User: The target is a bacterial ribosomal subunit interface protein. Which site does this nanobody face?

Target: MHIEVSTDNTIQGAEDVRRTVTEVLESKLAPLASRITRIEAHISDENADKGGAADKRCVLEARVRGREPVVVRHNDETVRSAIIEAGNKLRAALDREIGKLDDRN

Starting nanobody: QVQLVESGGGLVQPGGSLRLSCAASGFNFSDYAMTWVRQAPGKGPEWIAVIVDTVPFDRTDSTKGRFTISRDNAKNTLYLQMTSLKPEDTALYYCAKYNYFASRIDYRGPGTQVTVSS

Advisor: It faces a set of strands, where the target's Val59 and Val71 lie among charged residues, along with the Arg67–Pro69 loop and Glu97 on a helix. Numbering is sequential along each chain, with no antibody scheme. All structures and binding effects here are computed, not measured.

User: Ile105, in the binder's CDR3, has no stable target contact. Is complex formation favoured or disfavoured by Ile105Arg?

Advisor: Strongly disfavoured, in the prediction. No reliable pose emerges, so contacts can't explain it, though a long, charged side chain may fit poorly here. The start remains the template, the best design so far, on which each swap is made.

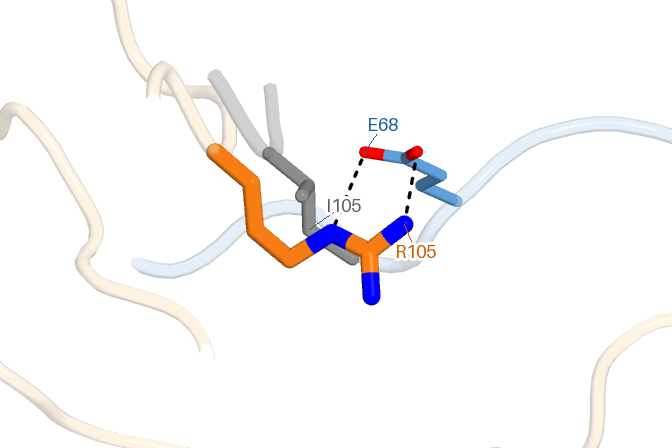
Ile105Arg beside target Glu68, with the old side chain gray, the new one orange and the target blue. The close-ups each come from a single predicted structure, whose polar contacts are dashed; some don't hold up in repeat predictions, and the text doesn't count them.

User: CDR3's Arg104 forms a salt bridge with target Glu97, near target Arg67 and Lys100. Does Arg104Ser help or hurt?

Advisor: It's predicted to help, and joins the template. Ser104 only grazes target Glu68. Relief from the neighbouring positive charges probably outweighs the lost salt bridge.

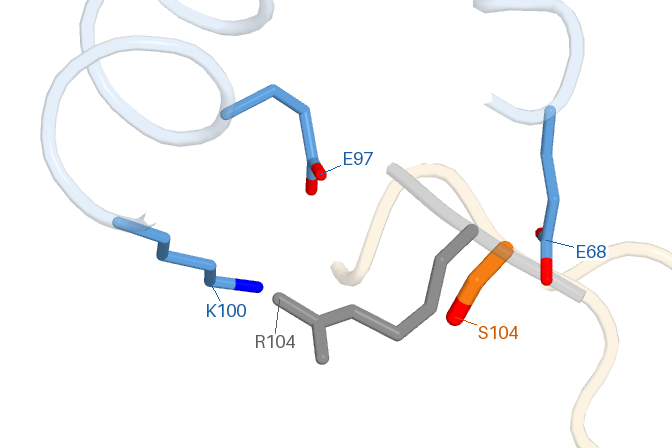
Arg104Ser with target Glu68, Glu97 and Lys100.

User: CDR2's Val52 rests against target Val59 and Val71. Is the Val52Ile variant a weaker or stronger partner?

Advisor: Much weaker, the prediction suggests, with no dependable placement on the target. The spot may be too snug for an extra methyl group. Val52 stays.

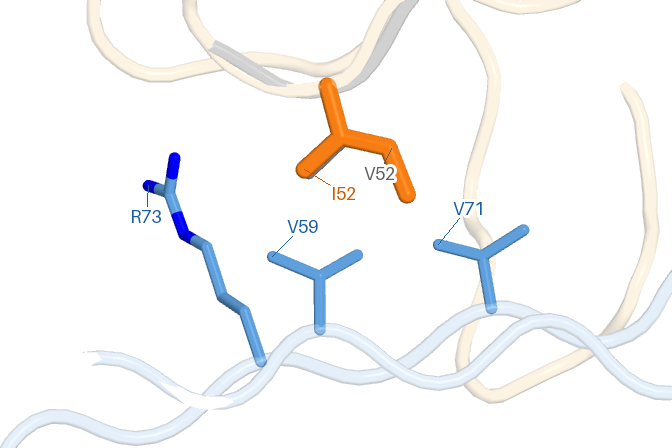
Val52Ile laid onto the template's pose, with target Val59, Val71 and Arg73.

User: CDR3's Tyr100 lies against target Val71 and Arg73. Does Tyr100Glu favour or disfavour the complex?

Advisor: Neither; predicted formation is about the same. Glu100 makes a salt bridge with target Arg73, and binder Ser103 gains a backbone hydrogen bond to target Arg67. These may simply offset the lost packing. The template keeps Tyr100.

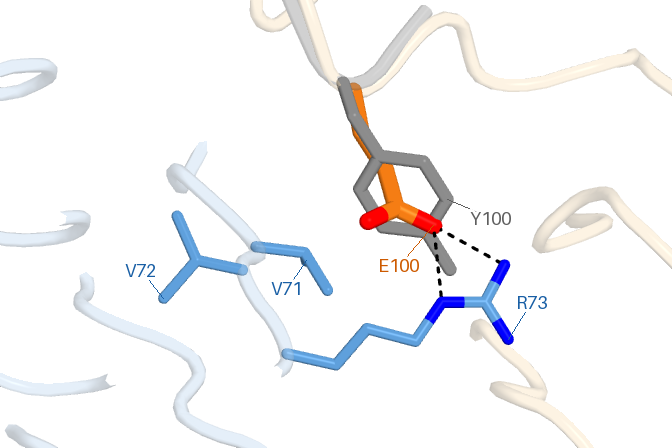
Tyr100Glu with target Val71, Val72 and Arg73.

User: Ser103 in CDR3 sits against target Ala93. Does Ser103Trp help or hurt?

Advisor: It hurts predicted binding badly, leaving no trustworthy pose. There is probably too little room for an indole ring, and serine stays.

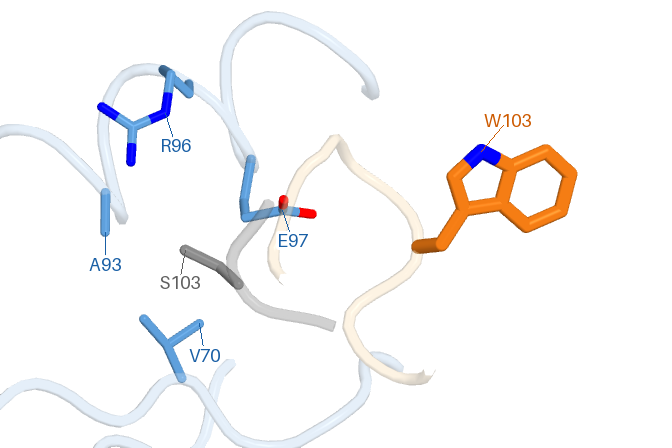
Ser103Trp laid onto the template's pose, with target Val70, Ala93, Arg96 and Glu97.

User: CDR1's Asp31 has a backbone hydrogen bond to target Arg73. Does Asp31Ile make a weaker or stronger partner?

Advisor: A far weaker one, as modelled, with no convincing pose, so Asp31 remains. A backbone bond alone doesn't explain this; perhaps the negative charge also suits the nearby arginine.

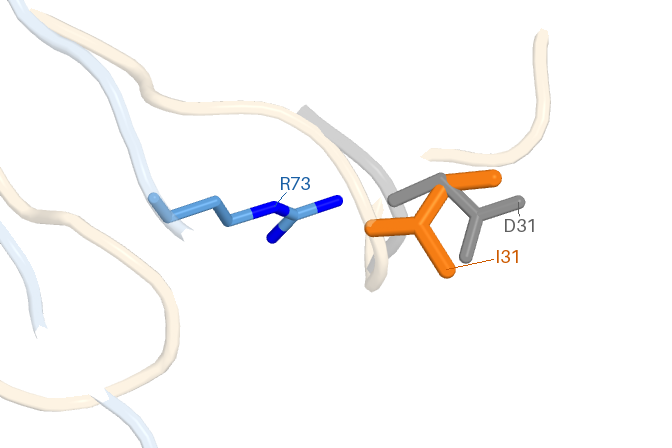
Asp31Ile laid onto the template's pose, with target Arg73.

User: CDR2's Arg59 pairs with target Glu61 and presses against target Pro69 and the like-charged Arg63. Is the complex favoured or disfavoured by Arg59Gly?

Advisor: Strongly favoured, by prediction, and the swap is carried forward. Gly59 has no lasting contact, but binder Trp47 and Ser103 gain backbone hydrogen bonds to target Arg63 and Arg67, respectively. Removing bulk and repulsion plausibly lets the binder settle against that region.

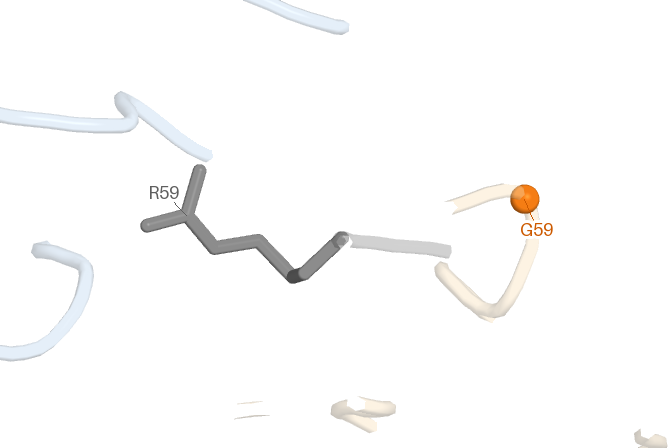
Arg59Gly, with the old binder laid onto the new pose.

User: CDR3's Tyr98 leans on target Val71 and hydrogen-bonds to its backbone. Does Tyr98Phe help or hurt?

Advisor: It hurts, in the model. Phe98 just brushes target Pro69 and Val71. Binder Tyr100 loses its packing and Ser103 a hydrogen bond to target Arg96, while new contacts from binder Val50 and Lys64 don't compensate. The hydroxyl likely anchors CDR3, and Tyr98 is retained.

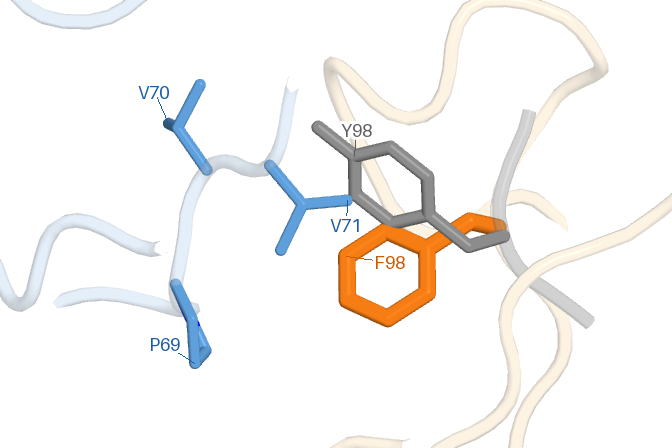
Tyr98Phe with target Pro69, Val70 and Val71.

User: Ala102 in CDR3 only skims target Glu97 and Lys100. Is the Ala102Gly variant a weaker or stronger partner?

Advisor: Stronger, it appears from the prediction, and it becomes the template. Gly102 forms a backbone-to-backbone hydrogen bond with target Val71. Binder Tyr98 shifts its hydrogen bond from that valine to target Pro69's backbone, and both it and binder Val50 now lie against the proline, while binder Tyr100 loses its packing. Glycine's small size and flexibility probably let the loop reach the strand.

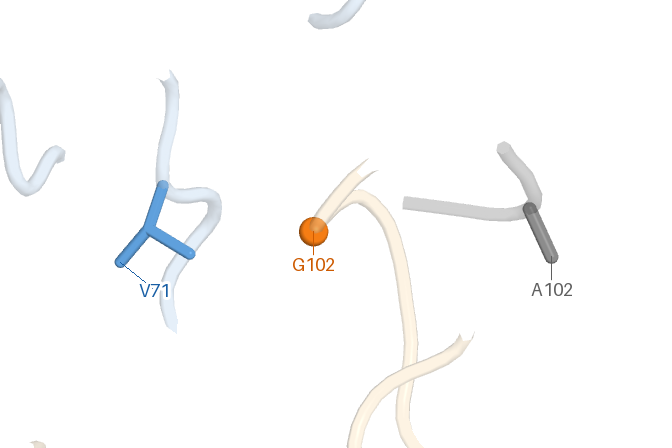
Ala102Gly with target Val71, the old binder laid onto the new pose.

User: CDR2's Pro56 makes no persistent contact. Is complex formation favoured or disfavoured by Pro56Ala?

Advisor: Neither; computed formation is essentially unaffected. Ala56 doesn't engage the target either, which is presumably why. The template is unchanged.

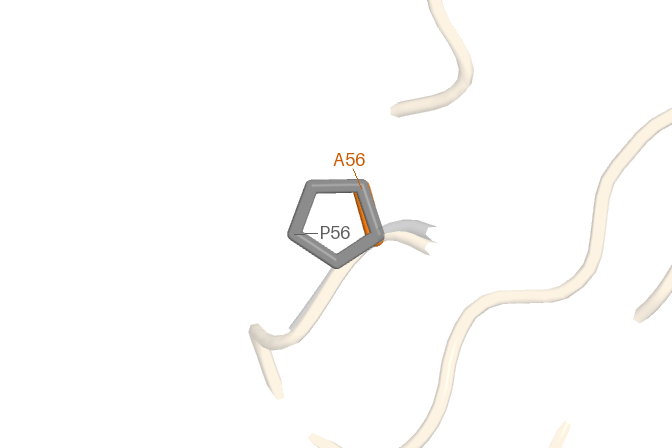
Pro56Ala, with no target residue close enough to draw.

User: CDR3's Phe101 lightly touches target Val71. Does Phe101Tyr help or hurt?

Advisor: Neither, by prediction. Tyr101 has the same glancing contact, and its hydroxyl seems to find no partner. Phe101 stays.

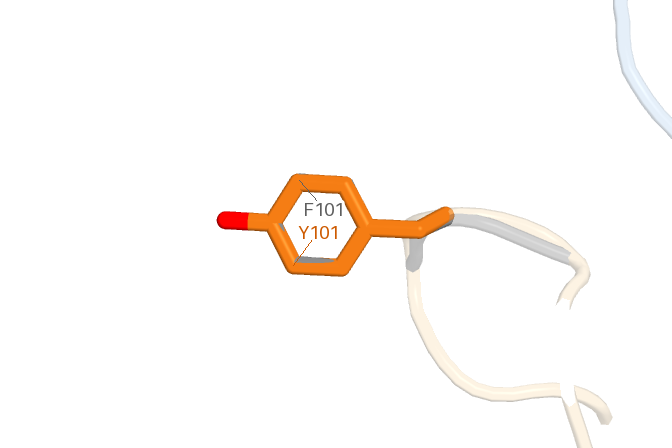
Phe101Tyr, with no target residue in drawing range.

User: Binder Ser103 now rests on target Glu97, with a backbone hydrogen bond to target Arg67. Does Ser103Thr give a weaker or stronger partner?

Advisor: Apparently neither, as modelled. Thr103 keeps both contacts, suggesting room for a methyl group where tryptophan fared badly in an earlier round. The template keeps serine.

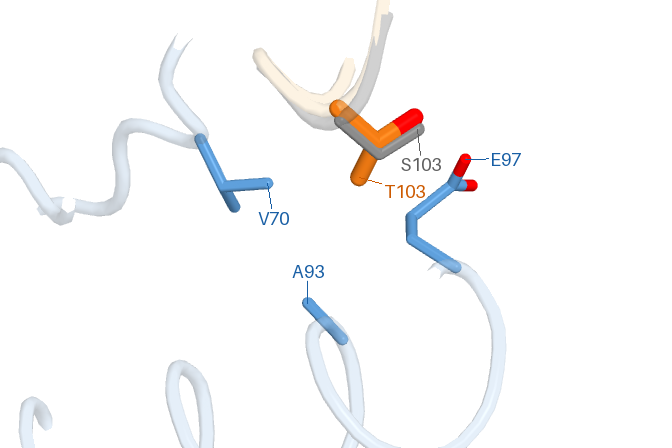
Ser103Thr with target Val70, Ala93 and Glu97.

User: Back at binder Phe101, with its faint contact to target Val71, does Phe101Gly favour or disfavour the complex?

Advisor: Neither; the prediction hardly moves. Gly101 still grazes that valine, and binder Ser103 gains a hydrogen bond to target Glu97. The ring seems dispensable, but the swap isn't carried forward.

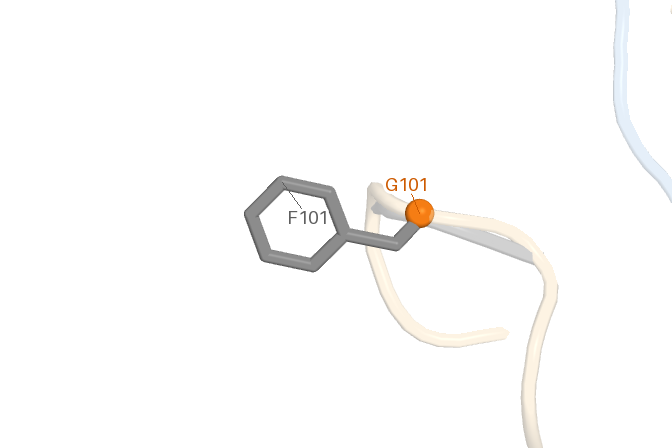
Phe101Gly, with no target residue near enough to show.

User: CDR2's Val55 sits against target His42. Does Val55Ile help or hurt?

Advisor: Neither, in the computed result. Ile55 keeps that contact and also reaches target Val59, apparently adding too little to matter. Val55 remains.

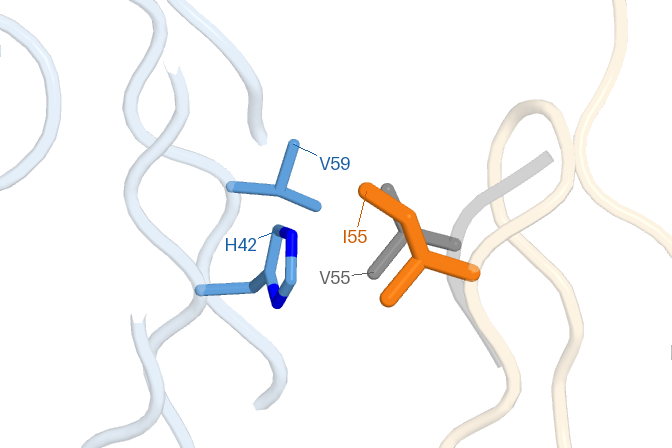
Val55Ile with target His42 and Val59.

User: Binder Ile105 now lies against target Glu68 and makes a backbone hydrogen bond to it. Is the Ile105Val variant weaker or stronger?

Advisor: Neither, the model suggests. Val105 preserves both contacts, so a smaller branched side chain seems sufficient. The template keeps isoleucine.

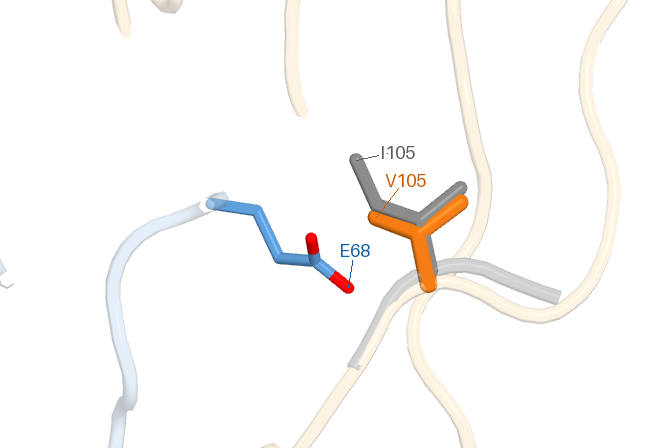
Ile105Val with target Glu68.

User: Starting from those same contacts with target Glu68, is the complex favoured or disfavoured by Ile105Trp?

Advisor: Disfavoured, in the prediction. Trp105 scarcely reaches the glutamate, and the backbone bond is gone. Binder Trp47 loses its packing against target Arg67, binder Thr60 loses its hydrogen bond to target Arg63, and binder Tyr98's bond returns from target Pro69 to Val71. The bulky ring probably nudges the binder out of place, and Ile105 stays.

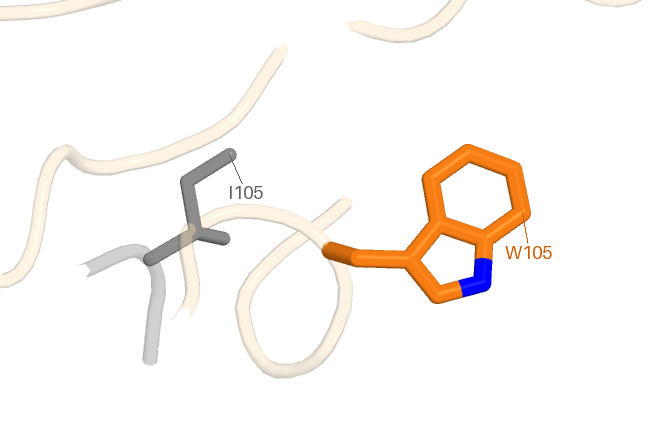
Ile105Trp, with the old binder laid onto the new pose.

User: Which design comes out best across the rounds?

Advisor: The one carrying Arg59Gly/Ala102Gly/Arg104Ser. It's predicted to be a far better partner than the start, with a confidently modelled interface.

Its sequence: QVQLVESGGGLVQPGGSLRLSCAASGFNFSDYAMTWVRQAPGKGPEWIAVIVDTVPFDGTDSTKGRFTISRDNAKNTLYLQMTSLKPEDTALYYCAKYNYFGSSIDYRGPGTQVTVSS

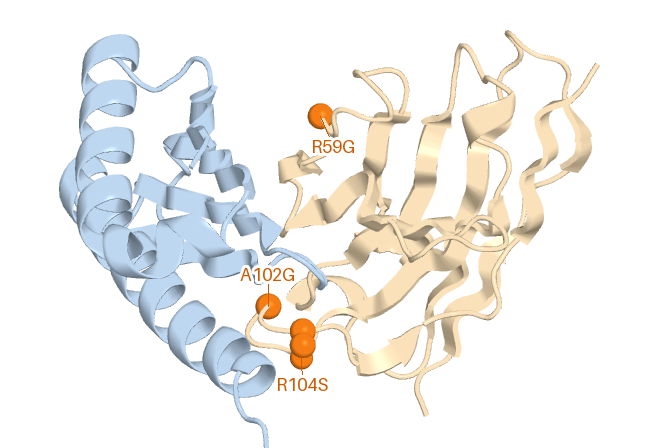
The whole final complex, target pale blue and binder pale orange, with orange spheres marking Arg59Gly/Ala102Gly/Arg104Ser.

User: What does this target want from a binder?

Advisor: The predictions favour a close fit with several backbone hydrogen bonds. On the strands, binder Val52 meets target Val59 and Val71, binder Val55 meets His42, and binder Phe57 covers Glu40, Val59 and Glu61. Binder Asp53 pairs with target Arg57 and Arg73. Binder Trp47, Val50 and Thr60 hold target Arg63 and the nearby loop, while binder Tyr98, Gly102, Ser103 and Ile105 hydrogen-bond to target Pro69, Val71, Arg67 and Glu68, respectively.

In the binder, they favour glycine at 59 and 102, serine at 104, valine at 52, aspartate at 31 and tyrosine, with its hydroxyl, at 98. Position 103 suits serine or threonine, and 55 and 105 suit valine or isoleucine. Positions 56, 100 and 101 tolerate the swaps tried. The predictions argue against extra bulk at 52, tryptophan at 103 or 105, and arginine at 59, 104 or 105. Beside this target's own positive charges, an arginine may cost more than its salt bridge earns.